Side-chain replacements in a nanobody against a staphylococcal beta-lactamase repressor

The target was the beta-lactamase repressor from Staphylococcus.

Target sequence: MTEKAPDISNAEWEIINVLWTQSPLSANHIIEQVQQSKAWNEKTIRTLITRLYKKGLLSREKQDGVYQYTPTVEEDYMKYEKTKTLVNQLYGGDVKSLVLNFVEQKELNEQDLQELHDLLEDLDK

Starting nanobody, numbered sequentially: QVKLEESGGGLVQAGGSLRLSCAASGSTSRIDDTGWFRQAPGKEREFVADILLSDGSTYYADSVKGRFTIYRDNYKNTVYLQMNSLKPEDTAVYYCNADDVSYDEEYWGQGTQVTVSS

Predicted structure:
């Protein structure tokens, strides 16, 4: 049996990220939160909510005549799936190559490297 | 103010095909999506397929992927469900559903019986 999380567009990610921070929310509350940082019209946001719901990534339940939306998947699971897809596409499935690329490009400062070193030591315990 | 009428149900042998139609009338300009749910005796109503009217993207339940196709005819305000390779497990009342997300309104048709005999 093969299971694969549905793909989420960058725009859809903005919507579900609001709900991972606070849920359940009505569509109007989602719109209000997204519009604090995005110049998207209401119809665009409604379309993205509907796509996420039909993809099975949101559930909804009516409370006092208003739908309240909740994610059906956890944020960490979706981050892992998106990162895995990226690694497979760009690095042939080799996670080490992704990390090494950032090291070679000097994207990790001295503190970043120390924190990674400490984390790896903890995993060995 | 939106009225949905289903048609196209009936009795068909396993492996056969049917096409369901959902005609929408009334204040249809605010509908965000139209789709199909089904309910077999003694079971909860379950999602089958949906089409978003803004961009035409489609979504299917895993149990019907590859066998069912949803599409629309904008000129007639009609959404179709083409059901191929039907199985006895597809036997259910099929309901058309439409949503207006901004006003939290949904509309349901009366349902059309699909019966697949072995």
């Amino acid at each position: 049996m093969t299971e694969k999380a549905p793909d989420i567009s960058n725009a859809e990610w903005e919507i579900i990220n609001v709900l991972w921070t606070q849920s359940p929310l009505s569509a109007n509350h989602i719109i209000e939160q997204v519009q604090q940082s995005k110049a998207w019209n209401e119809k665009t946001i409604r379309t993205l909510i509907t796509r996420l719901y039909k993809k099975g990534l949101l559930s909804r339940e009516k409370q006092d005549g208003v739908y309240q939306y909740t994610p059906t998947v956890e944020e960490d699971y979706m981050k892992y799936e998106k990162t895995k897809t990226l690694v497979n596409q760009l690095y042939g499935g080799d996670v080490k190559s992704l990390v090494l690329n950032f090291v070679e490009q000097k994207e990790l400062n001295e503190q970043d490297l120390q924190e990674l070193h400490d984390l790896l030591e903890d995993l060995d315990k | 103010q939106v009225k949905l009428e289903e048609s196209g149900g009936g009795l068909v042998q396993a492996g056969g095909s049917l096409r369901l139609s959902c005609a929408a009338s009334g204040s249809t300009s605010r509908i965000d999506d139209t789709g199909w749910f089904r309910q077999a005796p003694g079971k909860e109503r379950e999602f089958v397929a949906d089409i978003l009217l803004s961009d035409g993207s489609t979504y299917y339940a895993d149990s019907v992927k590859g066998r069912f196709t949803i599409y629309r005819d904008n000129y007639k305000n009609t959404v179709y469900l083409q059901m191929n390779s039907l199985k006895p497990e597809d036997t259910a009342v099929y309901y058309c559903n439409a949503d207006d997300v901004s006003y939290d309104e949904e509309y349901w048709g009366q349902g059309t019986q699909v019966t697949v005999s072995s």

All structures and binding effects described here were predicted by computer, and none was measured.

The first design made the replacement D104→L in the binder's CDR3. The starting nanobody could not be placed reliably on the target, so the aspartate had no known partners. The design ranked lower and was dropped. Its placement was also uncertain, leaving no contacts to explain the result.

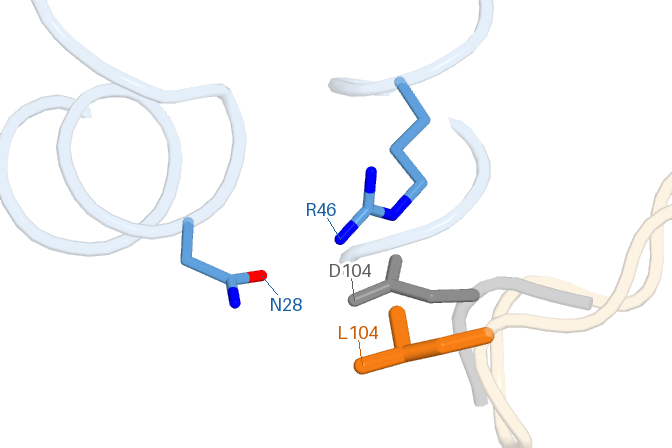
D104→L near target N28 and R46, with the old binder overlaid on the new pose, the old side chain gray, the new one orange and target residues blue. Each close-up shows one of several predicted models, with close polar atoms joined by dashes; only those that persist from model to model count as bonds in the text.

Next came D50→Y in CDR2 of the starting binder, again at a position without known contacts. It was predicted to be harmless but no help, and was not kept. Exchanging the acid for an aromatic ring left the binding mode unresolved.

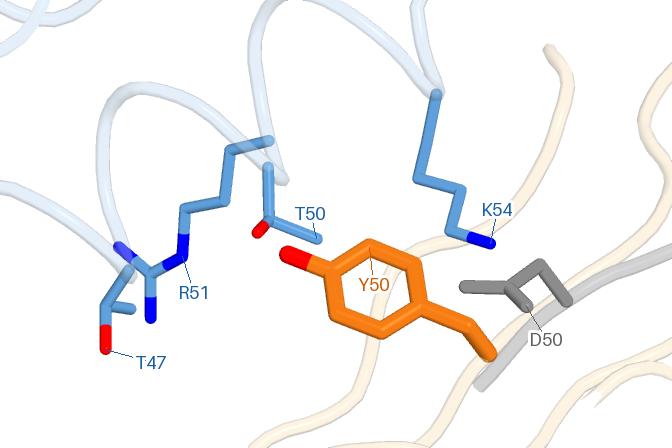
D50→Y beside target T47, T50, R51 and K54.

D50→N/D99→W removed acids from CDR2 and CDR3 together, neither with an established partner. The pair was inferior by the score and was discarded. The complex remained uncertain, and neither replacement could be singled out as the cause.

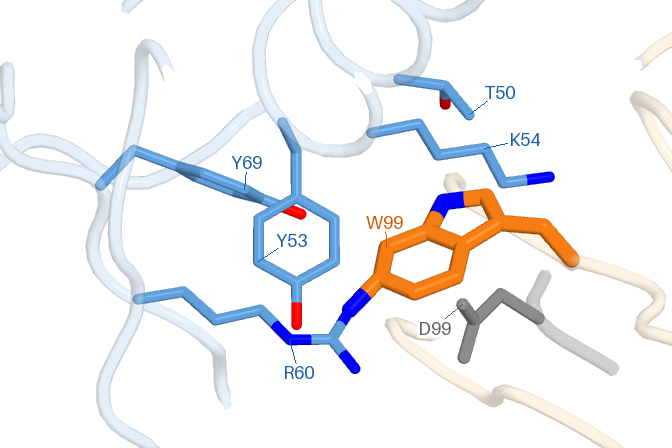
D99→W among target T50, Y53, K54, R60 and Y69.

L52→F replaced a CDR2 leucine whose contacts were likewise unknown. The modelled interaction got stronger, and this became the best design so far. The nanobody now took a well-defined position, with F52 lying against target T47, T50 and R51. A broad, flat ring probably suited this helical surface, where threonine methyl groups and the arginine's carbon chain offer nonpolar contact.

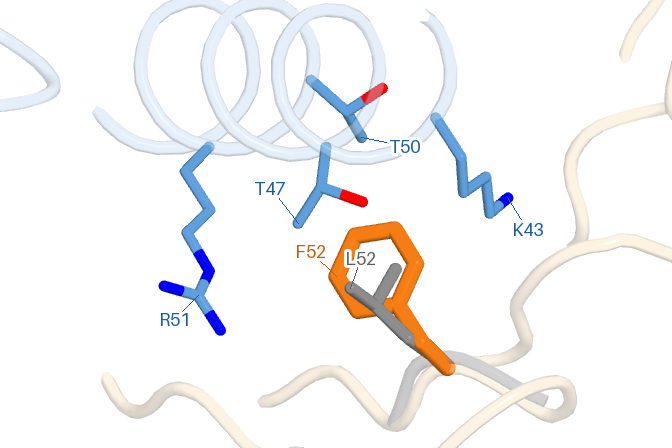
L52→F by target K43, T47, T50 and R51, with the old binder overlaid on the new pose.

With F52 in place, D99→N altered a CDR3 aspartate that formed salt bridges with target K54 and R60. It was predicted to diminish binding greatly and was rejected. The model no longer settled on a binding mode. Asparagine has nearly the shape of aspartate but no charge, which suggested that this design relied on an acid between those basic residues.

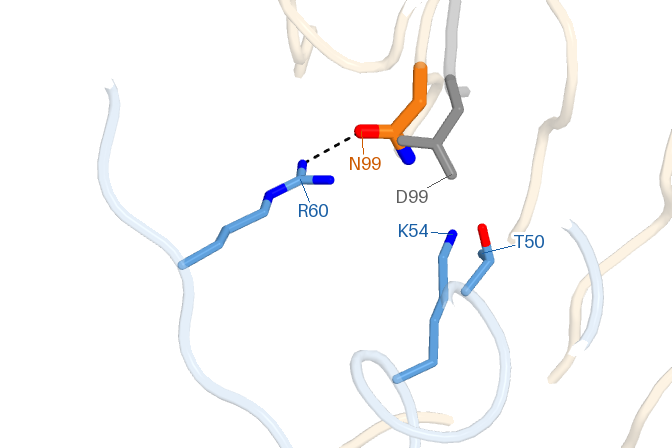
D99→N near target T50, K54 and R60.

D99→L put a hydrocarbon side chain in place of the same bridge to target K54 and R60. This design ranked far lower, so D99 stayed. Placement again became unreliable, plausibly because leucine offered neither charge nor hydrogen bonds.

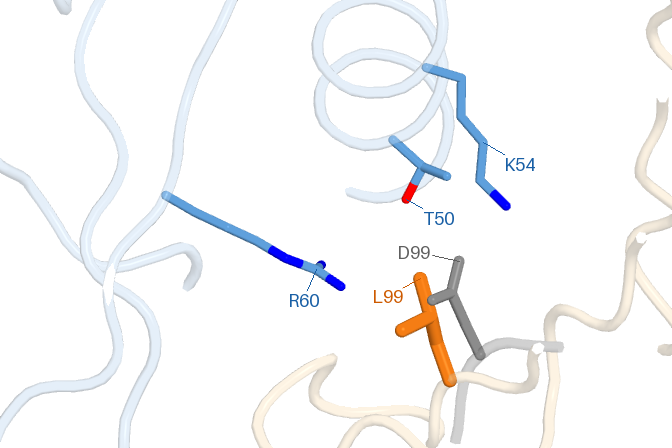
D99→L near target T50, K54 and R60.

N97→K changed a CDR3 asparagine that only grazed target K54. The replacement was predicted to be very harmful and was set aside. No dependable complex emerged, perhaps because the longer, positive side chain repelled the target's lysine.

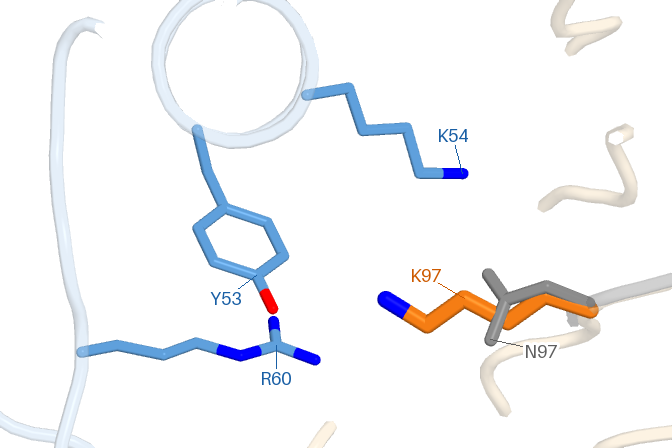
N97→K near target Y53, K54 and R60, with the variant overlaid on the earlier pose.

I31→L/S102→G combined a CDR1 residue that had no consistent target contact with a CDR3 serine that brushed target R46. The pair was predicted to boost binding and became the best design so far. L31 still had no regular partner, and G102 only skimmed R46, but their neighbors shifted. Binder D32 gained a salt bridge to target R46, binder V101 settled against that arginine, and binder N97 hydrogen-bonded to target K54. Meanwhile, binder D50 and Y103 stopped resting on K54 and R46, respectively. Glycine's flexibility may have let the loop adjust, though neither replacement was tested alone.

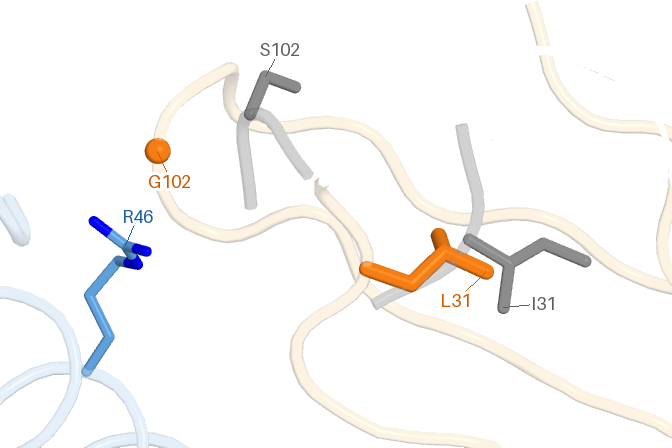
S102→G and I31→L with target R46.

F52→L restored the original leucine where the ring lay on target T47, T50 and R51. The modelled interaction became much weaker, and F52 was retained. The defined binding mode vanished, supporting the idea that the ring anchored the nanobody even after the other loops had changed.

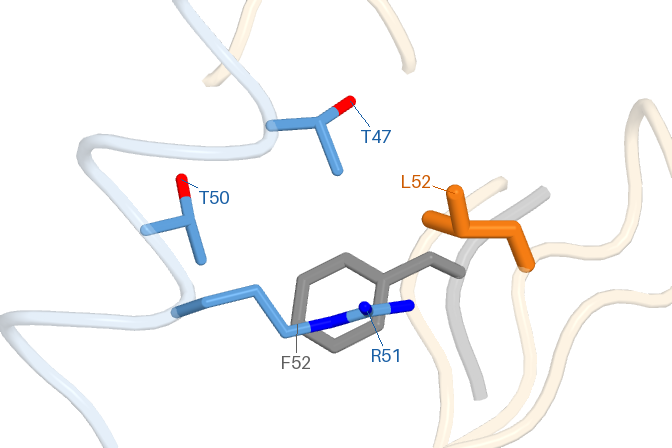
F52→L facing target T47, T50 and R51.

Y103→R replaced a CDR3 tyrosine that by now made no lasting contact with the target. It was superior by the score and was carried forward. The arginine found no lasting partner either, so the contacts did not explain the gain.

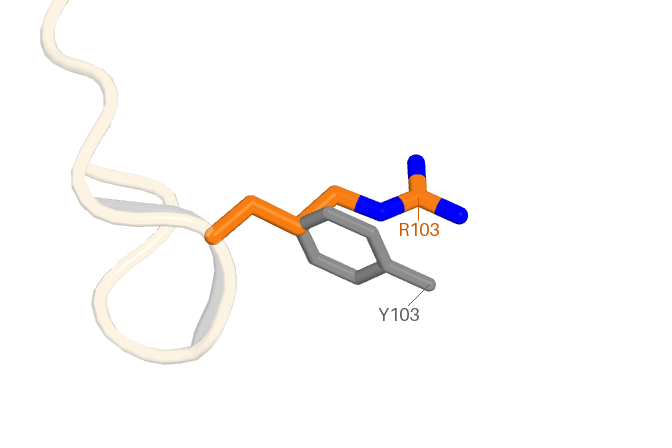
Y103→R, with no target residue close enough to draw.

F52→N/D99→L changed both the ring on target T47, T50 and R51 and the aspartate, now bridged only to target R60. The combination ranked far lower and was abandoned. N52 touched and hydrogen-bonded to T47, while L99 leaned on target T50 and K54. Binder S54 lost its hydrogen bond to T47, and binder D55 its salt bridge to R51. The new contacts apparently could not make up for those lost, although the blame could not be divided between the replacements.

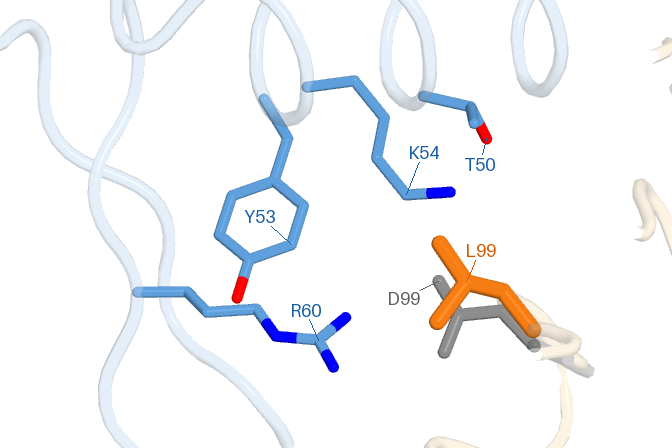
D99→L among target T50, Y53, K54 and R60.

E105→V removed a CDR3 glutamate that made only glancing contact with target K62. The predicted effect was neutral, and it was not adopted. The valine just reached target Y67, while binder E106 lost its hydrogen bond to that tyrosine. Position 105 seemed peripheral.

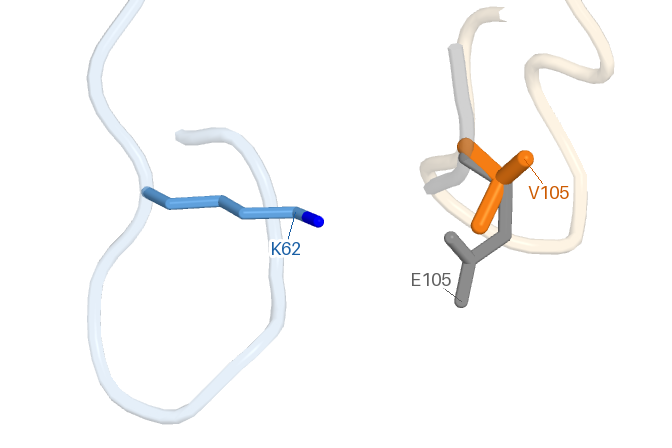
E105→V near target K62.

D99→N was then tried on the best design so far, where the aspartate's salt bridge went to target R60 alone. This time it was predicted to be helpful, and it was kept. N99 hydrogen-bonded to R60, binder D33 came to rest on target T50, and binder E106 lost its hydrogen bond to target Y67. The contrast with the earlier attempt may reflect the changed surroundings: K54 no longer depended on position 99, and E106 could supply a negative charge to R60. A neutral polar group may therefore have sufficed.

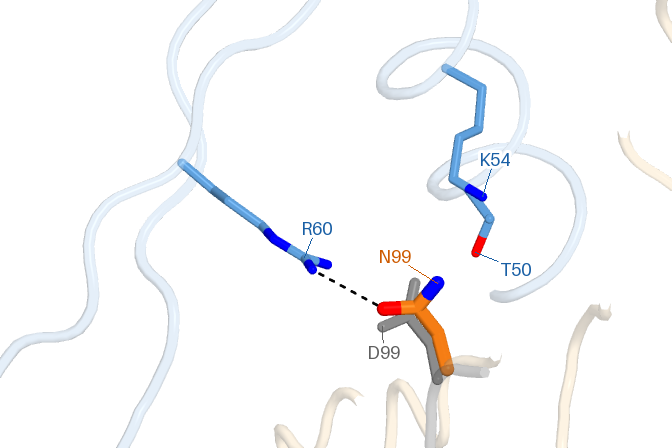
D99→N with target T50, K54 and R60.

D32→N/E106→W replaced a CDR1 aspartate that lay against target R46 and paired with its charge, along with the CDR3 glutamate bridged to target R60. Predicted binding fell sharply, and both acids stayed. The nanobody could no longer be placed with confidence. Losing either salt bridge, or adding the bulky tryptophan, could have been responsible.

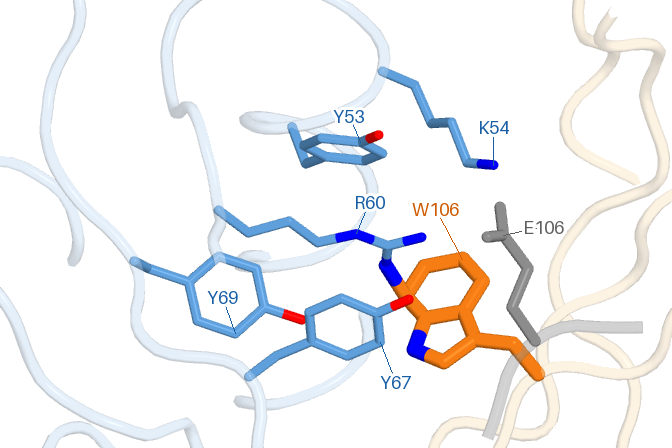
E106→W among target Y53, K54, R60, Y67 and Y69.

T34→I changed a CDR1 threonine with no regular target contact. The design ranked about level and was not carried forward. The isoleucine also stayed out of the interface, and binder D33 lost its contact with target T50 at no apparent cost.

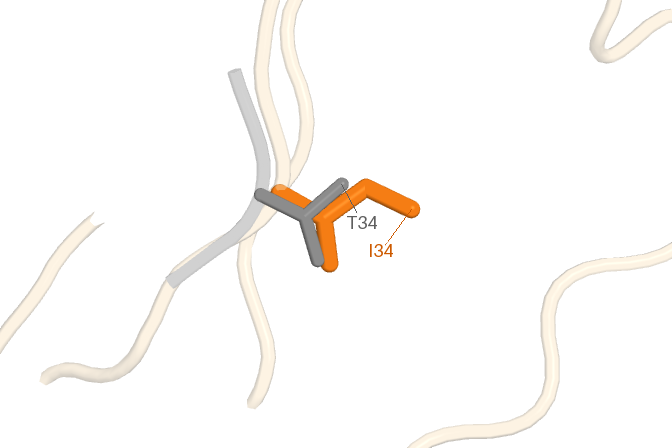
T34→I, with no target residue within drawing range.

D32→L changed only the aspartate that rested on target R46 and formed a salt bridge with it. This design was far inferior by the score and was discarded. Its binding mode was uncertain. Leucine could offer nonpolar contact but no charge, so the salt bridge was probably what mattered, as the loss with D32→N/E106→W had also allowed.

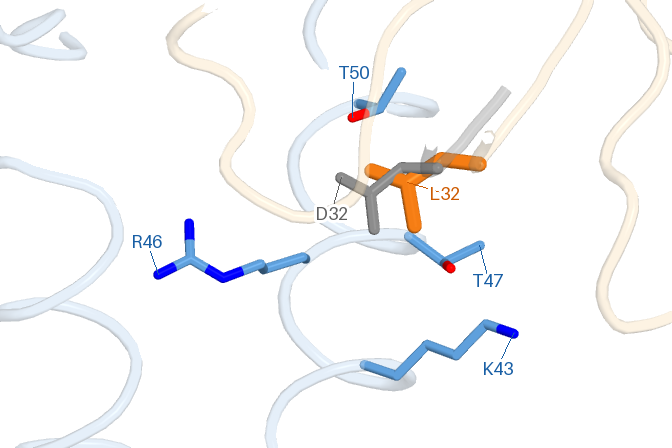
D32→L near target K43, R46, T47 and T50.

Y59→L replaced a CDR2 tyrosine lying against target K54 and K55. The modelled interaction strengthened, and the replacement was kept. Leucine maintained contact with both lysines, the backbone of binder T58 gained a hydrogen bond to target R51, and binder D33 left target T50. The smaller side chain may have covered the lysines' carbon chains while letting the neighboring backbone approach more closely.

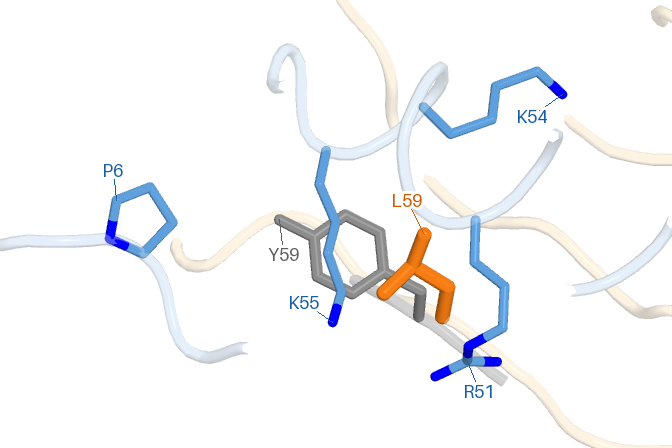
Y59→L among target P6, R51, K54 and K55.

That design was the best overall. It carried I31→L/L52→F/Y59→L/D99→N/S102→G/Y103→R, ranked far higher than the start, and had a confidently predicted interface.

Final nanobody: QVKLEESGGGLVQAGGSLRLSCAASGSTSRLDDTGWFRQAPGKEREFVADIFLSDGSTLYADSVKGRFTIYRDNYKNTVYLQMNSLKPEDTAVYYCNANDVGRDEEYWGQGTQVTVSS

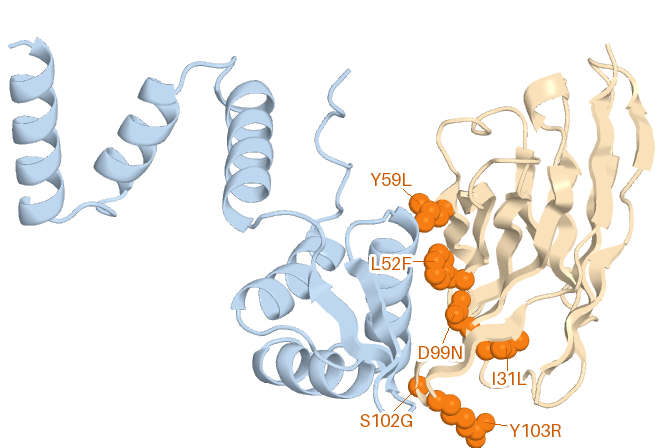
The final complex, with the target pale blue, the binder pale orange and the replaced side chains as orange spheres.

For this target, the predictions favor a binder that combines nonpolar cover of the helical surface with acidic or polar partners for its basic residues. The clearest preferences are phenylalanine at binder position 52, over target T47, T50 and R51, and aspartate at 32, paired with target R46. Leucine at 59 suits target K54 and K55. In the final model, K54 is also held by salt bridges from binder D33 and D50, a hydrogen bond from N97, and contact with framework F37 and F47. Target R60 pairs with binder E106 and a polar residue at 99, where asparagine was favored only after the surrounding contacts had shifted. Binder S54 hydrogen-bonds to target T47, V101 rests on target R46, and D104 meets target K62, V66 and Y67.

The predictions argue against shrinking the ring at 52, putting leucine at 32 or 99, placing lysine at 97, and removing the charge at 99 while it bridges both K54 and R60. Positions 34 and 105 appear tolerant, but the replacements tried there offered no predicted gain.